# Changing a nanobody against a Lachnospiraceae DUF6809 family protein

The target was a DUF6809 family protein from Lachnospiraceae, possibly a single domain of it.

Target sequence: MKKASKKKSILKGIIDFGMYNTLEERLRNSPEYKKSRKRVGKALKKLDDLGLSEEQMDVIDDVLTVCNENAAIYGRKAYIQGFKDAIAMILEVAE

Starting nanobody, numbered sequentially along its chain: QVQLQESGGGLVQAGDSLRLSCTTSGSTDSIRAIGWFRQAPGEEREFGASIRRFGRTKYADSVKGRFTISRDNAKNTVYLQMNSLKAEDTAVYYCAASERGYATDPNDYDYWGQGTQVTVSS

Structure prediction before any mutation:
Amino acid sequence: MKKASKKKSILKGIIDFGMYNTLEERLRNSPEYKKSRKRVGKALKKLDDLGLSEEQMDVIDDVLTVCNENAAIYGRKAYIQGFKDAIAMILEVAE
Amino acid sequence: QVQLQESGGGLVQAGDSLRLSCTTSGSTDSIRAIGWFRQAPGEEREFGASIRRFGRTKYADSVKGRFTISRDNAKNTVYLQMNSLKAEDTAVYYCAASERGYATDPNDYDYWGQGTQVTVSS
Repeated sequence: MKKASKKKSILKGIIDFGMYNTLEERLRNSPEYKKSRKRVGKALKKLDDLGLSEEQMDVIDDVLTVCNENAAIYGRKAYIQGFKDAIAMILEVAE
Repeated sequence: QVQLQESGGGLVQAGDSLRLSCTTSGSTDSIRAIGWFRQAPGEEREFGASIRRFGRTKYADSVKGRFTISRDNAKNTVYLQMNSLKAEDTAVYYCAASERGYATDPNDYDYWGQGTQVTVSS
């Protein structure tokens, strides 16, 4: 006999959709974000031009990746917290 | 802002080789990685291979040793050399670009090509 059902979090689904679809679309259209990405691109070209060894560049790329992962965790936590705060405010006012 | 165009797909026999190309254009200065993904009918997109801006490559276990990813920066082109092709390699192959760092998760890729069909007959 197999365990017949899996529980699905509708809230997790809505949060994941917001993070991967709605936010991405708004960022793609954000002048501020586009400007930030251009600055990142200019900085990366300066790195390309330094003539560092492959080993040095690998270490730098790993640092950049870890920083991006950290920022992504922060963004996910901030998104979830904002969602919880909005719900808490609605529930309090409904009282 | 980043356009990716795949080419080189087609119908081949098992055991044959095929080389896919991915040409990038637009605002590419912030791209940190280019990856190849594939999707068979009824399945989710699956990681194949990736190459970081600074040269490091990564391969899925299923293609390791048979596929090779490489880059020609002068042509803004990333290649996927596929050797010893098998029927199970049949899929639509997608090129993707990431500004956030390389990863095997499709959600880490910001821009996607339209895909090119690879069909391997026995």

All structures and outcomes described here came from model predictions, and none was measured experimentally.

## Design 1: R32L

The starting nanobody was the first reference, the best design so far against which a new one was compared. Its CDR1 residue R32 lay against target L44 and L64, formed a salt bridge with D61 and hydrogen-bonded to T65 and the D61 backbone.

Changing it to leucine improved predicted binding, and this design became the reference. L32 kept only the L44 contact, while binder F54 gained one with target L64. A compact nonpolar side chain probably suited these leucines better than a charged one, despite the lost polar bonds.

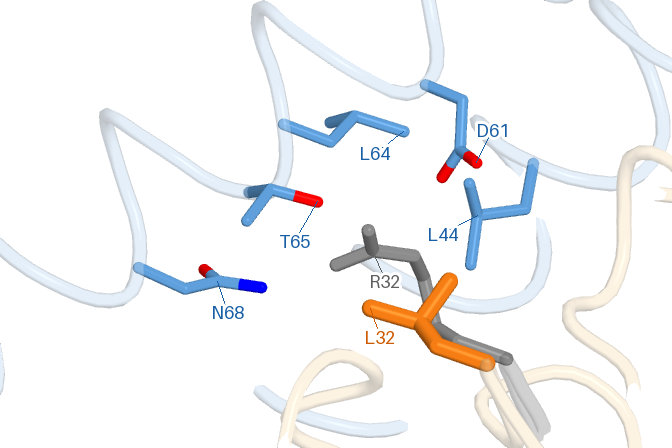
R32L near target L44, D61, L64 and T65, with the old side chain gray, the new one orange and target residues blue. In every panel, a dashed line is a polar contact in that particular model; some don't hold up in repeat predictions, and the text doesn't count them.

## Design 2: S30V, R52G, F54Y and D110Y

Binder S30 only grazed the target around R37 and V40. In CDR2, R52 bonded to target D61 and T65, and F54 rested on L47, M57, D61 and L64. In CDR3, D110 sat near the like charge of target E24.

Together, the changes were expected to enhance affinity, and all were carried forward. V30 settled against target R37 and V40, whereas G52 hardly reached D61. Y54 added contacts with I60 and D48, hydrogen-bonding to the latter, and Y110 lay against E24 and R28. Fuller packing and relief of charge repulsion may both have helped, but no single change could be credited.

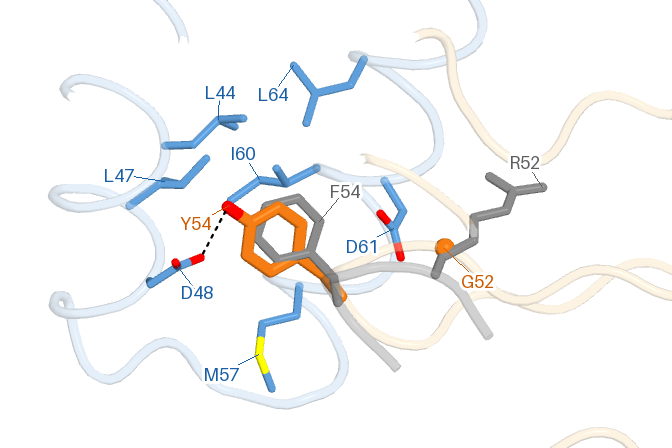
F54Y and R52G with target L44, L47, D48, M57, I60, D61 and L64.

## Design 3: G52L and D108A

Binder G52 made only glancing contact with target D61, and D108 in CDR3 had no lasting contact with the target.

Predicted binding improved with this pair, which gave the new reference. L52 rested against D61, and binder Y102 shifted from target D61 to E69. A108 stayed clear of the target. Leucine may have filled the space left by glycine, although removing the charge at 108 could also have mattered.

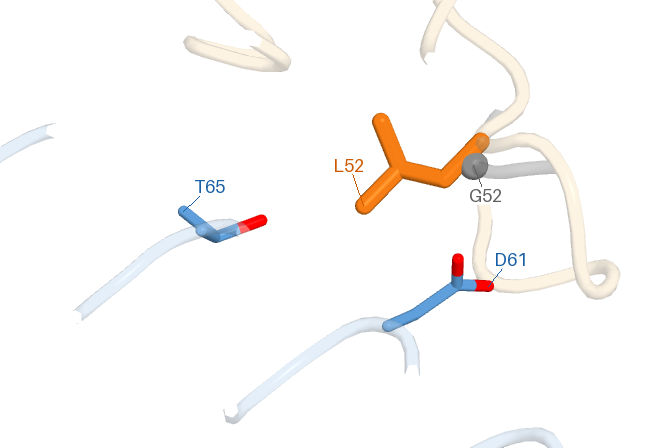
G52L beside target D61 and T65.

## Design 4: E99W and R100D

In CDR3, E99 formed salt bridges with target R28 and R37. R100 paired with target E24, hydrogen-bonded to Y33 and lay near the like-charged R28, while its backbone bonded to N68.

The changes reduced predicted binding and were not kept. W99 lay against Y33 and R37, and D100 retained only the backbone bond. Losing the complementary charges probably cost more than the tryptophan's packing returned.

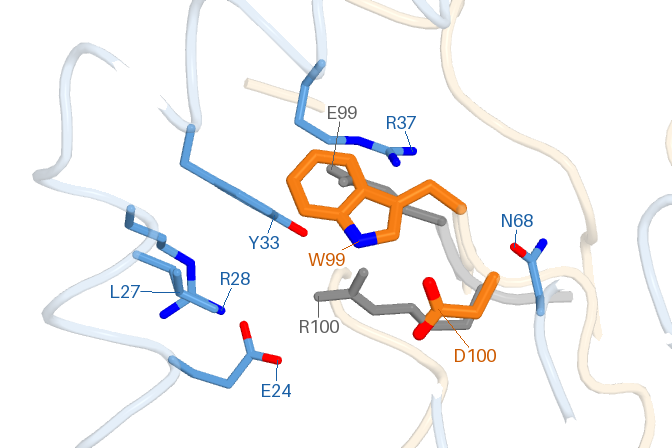
E99W and R100D among target E24, L27, R28, Y33, R37 and N68.

## Design 5: R53L

Binder R53, in CDR2, lay along target L44 and made a salt bridge with D48.

Leucine here was expected to reduce affinity sharply, so R53 stayed. The complex could not be modelled reliably, leaving the new contacts unknown. Arginine can offer a hydrocarbon stem to L44 and a charge to D48, and leucine presumably could not do both jobs.

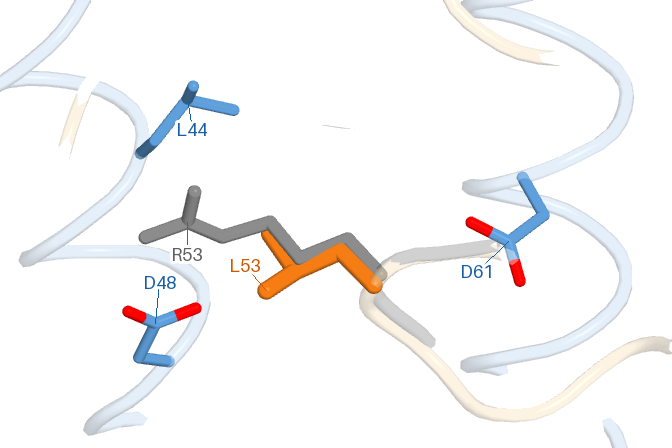
R53L laid onto the reference pose, near target L44, D48 and D61.

## Design 6: D29F and L32R

In CDR1, D29 only brushed target G41 and L44, while L32 was in contact with L44.

Predicted binding was greatly reduced, and the reference stood. F29 rested on G41, and R32 reached L44 and L64 without recovering its original salt bridge. Binder V30 lost touch with target V40. An unpaired charge beside leucines was a plausible cost, consistent with design 1, but the bulky F29 may also have disturbed the loop.

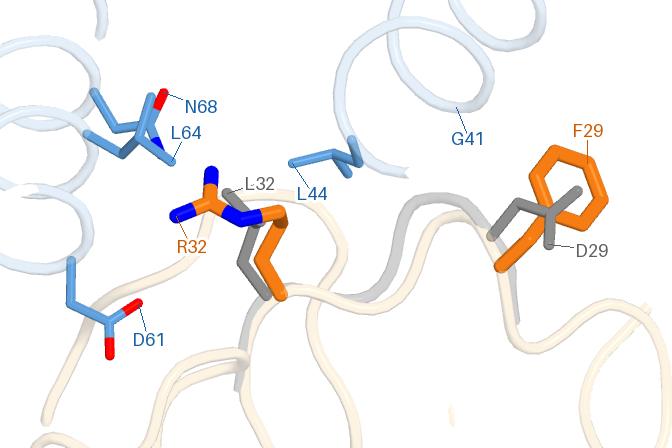
L32R and D29F with target G41, L44, D61, L64 and N68.

## Design 7: L52G and R100F

Binder L52 leaned on target D61, and the R100 side chain bonded to target E24 and Y33.

This combination was expected to reduce affinity and was set aside. G52 scarcely met D61, and binder Y102 moved from target E69 back to D61. F100 lay against N68 and kept the backbone bond to it, but lost the links to E24 and Y33. Either the vacated space at 52 or the missing polar bonds could have been responsible.

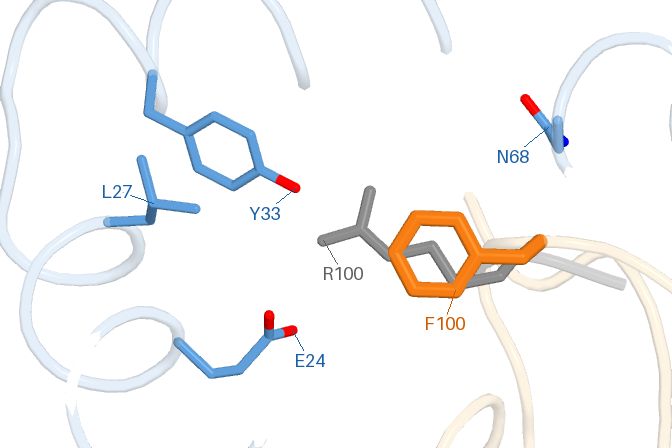
R100F near target E24, L27, Y33 and N68.

## Design 8: V30I, L32R, Y54F and R100G

Binder V30 touched target R37 and V40, and L32 touched L44. Y54 sat among target L47, M57, I60 and L64, hydrogen-bonding to D48 and the L44 backbone. R100 engaged target E24, Y33 and N68.

With these changes, predicted binding was reduced, and none was retained. I30 kept the valine's contacts, and R32 regained its salt bridge with D61. F54 preserved the packing but lacked the hydroxyl's bonds, while G100 made almost no contact. The losses at 54 and 100 were plausible causes, as was the return of arginine at 32.

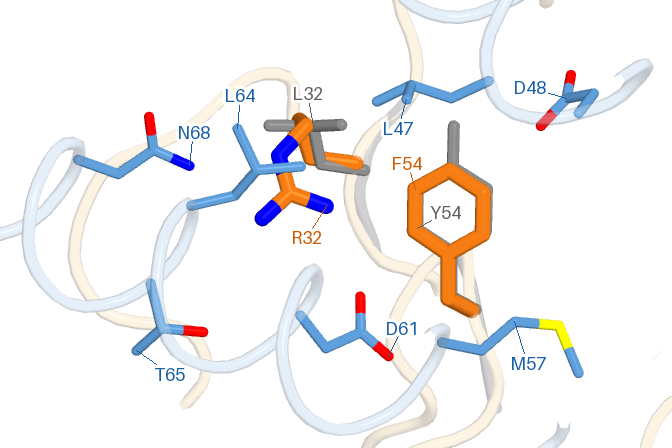
Y54F and L32R with target L47, D48, M57, D61, L64, T65 and N68.

## Design 9: L52K and R100D

The binder's L52 lay against target D61, while R100 supplied a positive partner for target E24.

The pair reduced predicted binding, leaving the reference in place. K52 touched D61 and hydrogen-bonded to T65, but formed no salt bridge. D100 again held only the backbone bond to N68. An acid near E24 was a likely liability, though the lysine's share could not be separated.

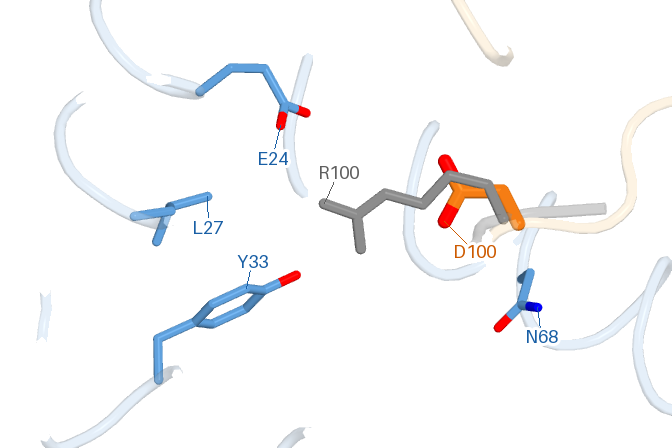
R100D near target E24, L27, Y33 and N68.

## Design 10: V30W, G55R, Y110N and Y111W

Binder V30 contacted target R37 and V40, and the backbone of G55 in CDR2 bonded to D61. In CDR3, Y110 covered target E24 and R28, while Y111 only skimmed R28 and R37.

These changes were expected to reduce affinity and were dropped. W30 touched R37 and K38 but left V40. R55 formed a salt bridge with target D58 while binder R56 lost its own, so one pairing merely replaced another. N110 and W111 hardly reached the target, and binder E99 lost its bridge to R28. Weaker contact around E24 and R28 may have outweighed the gains.

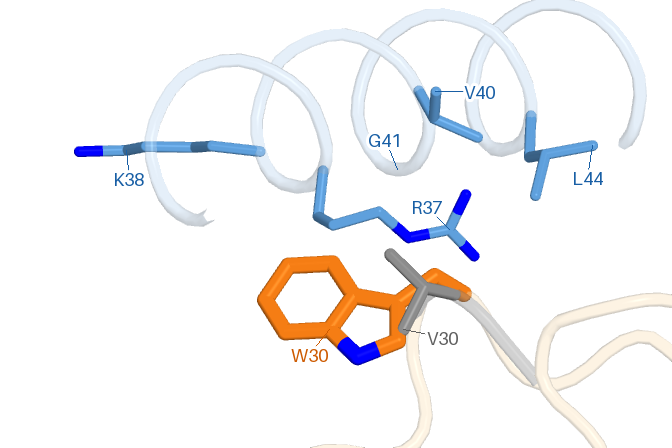
V30W beside target R37, K38, V40, G41 and L44.

## Design 11: L32N and N107I

Binder L32 rested on target L44, and N107 in CDR3 rested on target Y20.

Predicted binding was reduced, so both original residues remained. N32 only grazed L44, L64 and N68, whereas I107 kept the Y20 contact and added D16. A polar amide probably suited the leucine surface poorly, although placing isoleucine beside an acid may have contributed.

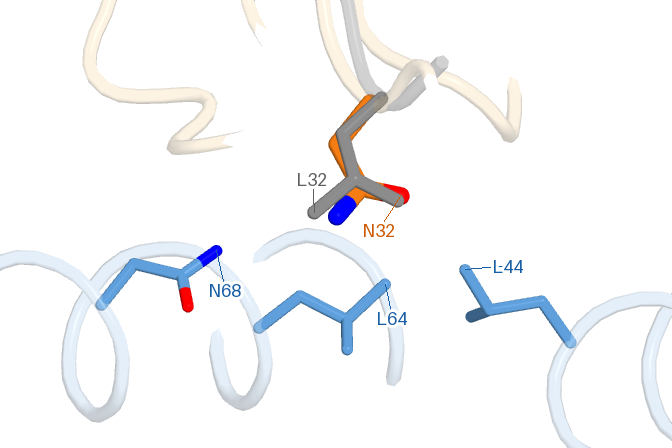
L32N with target L44, L64 and N68.

## Design 12: D29F, R53V, Y54F and Y111A

Binder D29 lightly touched target G41 and L44, and Y111 lightly touched R28 and R37. R53 paired with target D48, to which Y54 also hydrogen-bonded from its nonpolar niche.

A large reduction in affinity was expected, and the reference was kept. F29 now lay against target R28, Y33 and R37, and A111 had no stable contact. F54 remained well packed, but neither it nor V53 bonded to D48. Binder L32, E99 and Y110 also lost contacts. Leaving D48 without these partners was a likely cost, in line with design 5, though F29 may also have displaced its neighbors.

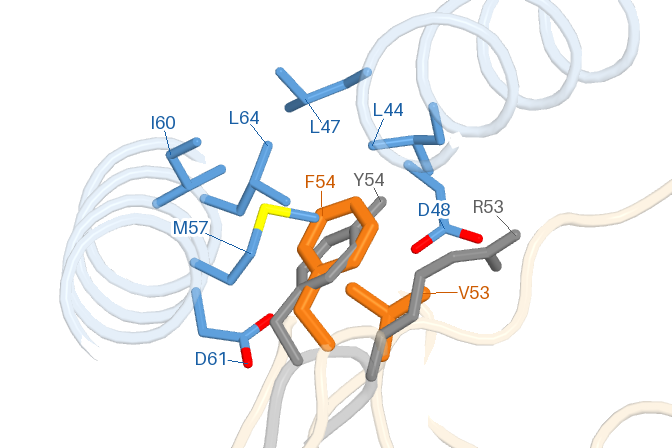
Y54F and R53V among target L44, L47, D48, M57, I60, D61 and L64.

## Design 13: D29Y and Y54I

Binder D29 had little contact with target G41 and L44, whereas Y54 lay extensively against L47, M57, I60 and L64 and bonded to D48.

Predicted binding was strongly reduced, and neither change was kept. No dependable pose emerged. Isoleucine is nonpolar but lacks tyrosine's flat ring and hydroxyl, so it may have filled the site poorly. The aromatic residue at 29 was also suspect.

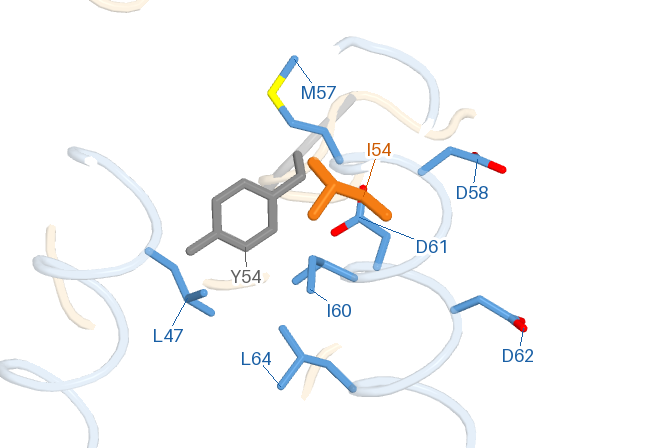
Y54I laid onto the reference pose, near target L47, M57, I60, D61 and L64.

## Design 14: L52I and Y54Q

Both changes fell in CDR2, where L52 touched target D61 and Y54 combined broad packing with hydrogen bonds to D48 and the L44 backbone.

They were expected to reduce affinity greatly and were discarded. The binder's placement was too uncertain for contacts to be read. Glutamine can form hydrogen bonds but probably could not replace the ring's nonpolar surface, and the effect of I52 remained unknown.

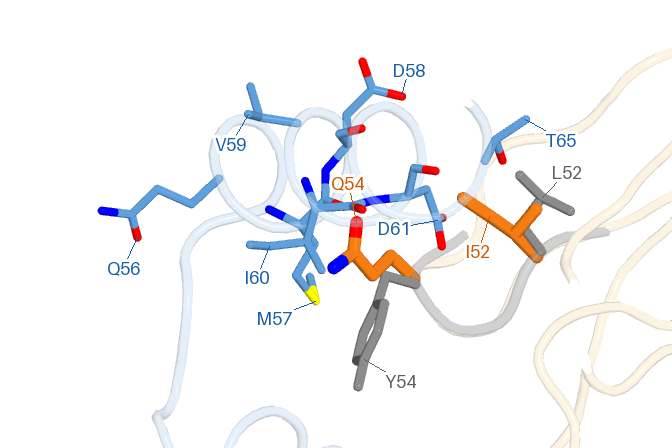
Y54Q and L52I laid onto the reference pose, near target M57, D58, I60, D61 and T65.

## Design 15: Y54N

This design changed only binder Y54, whose ring lay among target L47, M57, I60 and L64.

Asparagine greatly reduced predicted binding, so tyrosine stayed. Again, no trustworthy complex was obtained. This isolated change showed that the position mattered in its own right, probably because a short polar side chain left the hydrophobic site unfilled.

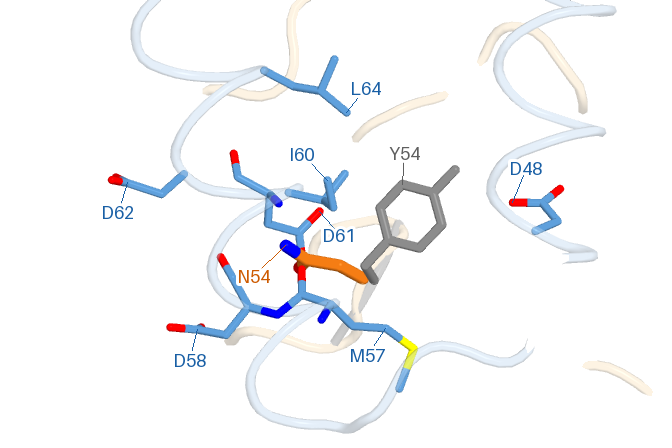
Y54N laid onto the reference pose, near target D48, M57, I60, D61 and L64.

## Design 16: V30I

Binder V30 sat against target R37 and V40.

With isoleucine, predicted binding was essentially unchanged, and the reference kept valine. I30 touched the same residues, suggesting room for an extra carbon but no benefit from it. This also made V30I an unlikely cause of the loss in design 8.

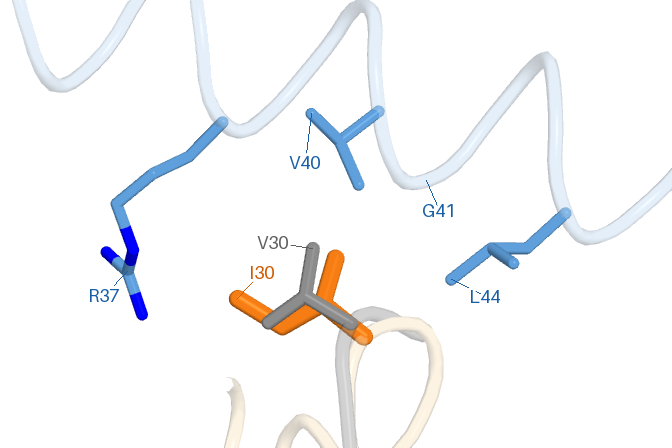
V30I beside target R37, V40, G41 and L44.

## Design 17: L52S

Binder L52 lay against target D61, close to Y54 in the same loop.

Serine was expected to reduce affinity sharply and was not adopted. S52 hydrogen-bonded to D61, but binder Y54 lost its bond to the target L44 backbone and its packing against D48 and I60. The new bond may have pulled the loop out of position. Small size alone seemed an insufficient explanation, since Y54 had held its place beside G52.

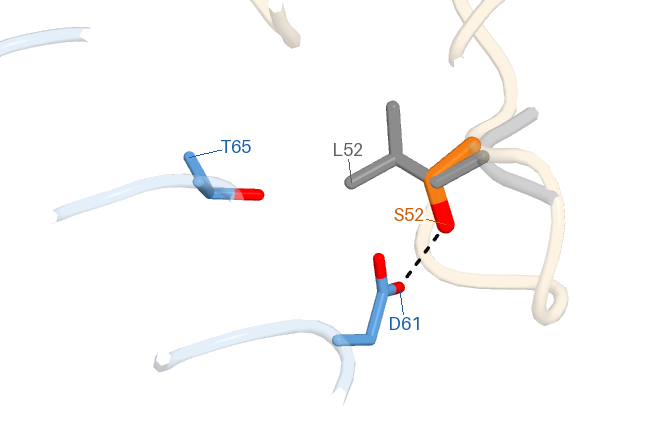
L52S beside target D61 and T65.

## The final design

Design 3 was the best overall, with a confidently modelled interface and greatly improved predicted binding relative to the start. It carried S30V, R32L, R52L, F54Y, D108A and D110Y.

Final sequence: QVQLQESGGGLVQAGDSLRLSCTTSGSTDVILAIGWFRQAPGEEREFGASILRYGRTKYADSVKGRFTISRDNAKNTVYLQMNSLKAEDTAVYYCAASERGYATDPNAYYYWGQGTQVTVSS

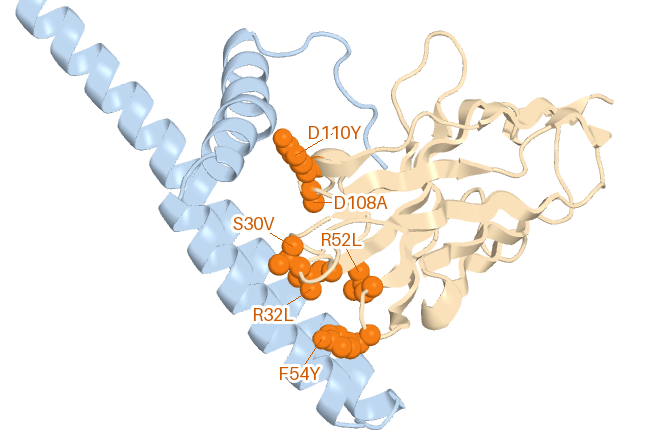
The final complex, with the target pale blue, the binder pale orange and side chains that differ from the start as orange spheres.

## What the predictions favored for this target

CDR2 carried the most clearly supported part of the interface. The predictions favored an aromatic ring at binder position 54 among target L47, M57, I60 and L64, with tyrosine also able to bond to D48. They favored arginine at 53 to pair with D48 and leucine at 52 against D61. Single changes to N54, L53 or S52 each greatly reduced predicted binding. Binder R56, which was never varied, paired with target D58 and D62.

In CDR1, modest nonpolar side chains were preferred: leucine at 32 against target L44, and valine or isoleucine at 30 against R37 and V40. In CDR3, the favored arrangement matched the target's charges, with binder E99 facing R28 and R37, R100 facing E24, and Y110 covering E24 and R28. These CDR3 preferences were less certain because they came only from combined changes.

The predictions argued against losing the ring at 54, the charge at 53 or the leucine at 52, and against arginine at 32. More tentatively, they disfavored aromatic residues at 29, asparagine at 32 and replacing R100. An added salt bridge or hydrogen bond did not by itself improve predicted binding, especially when nearby packing was lost.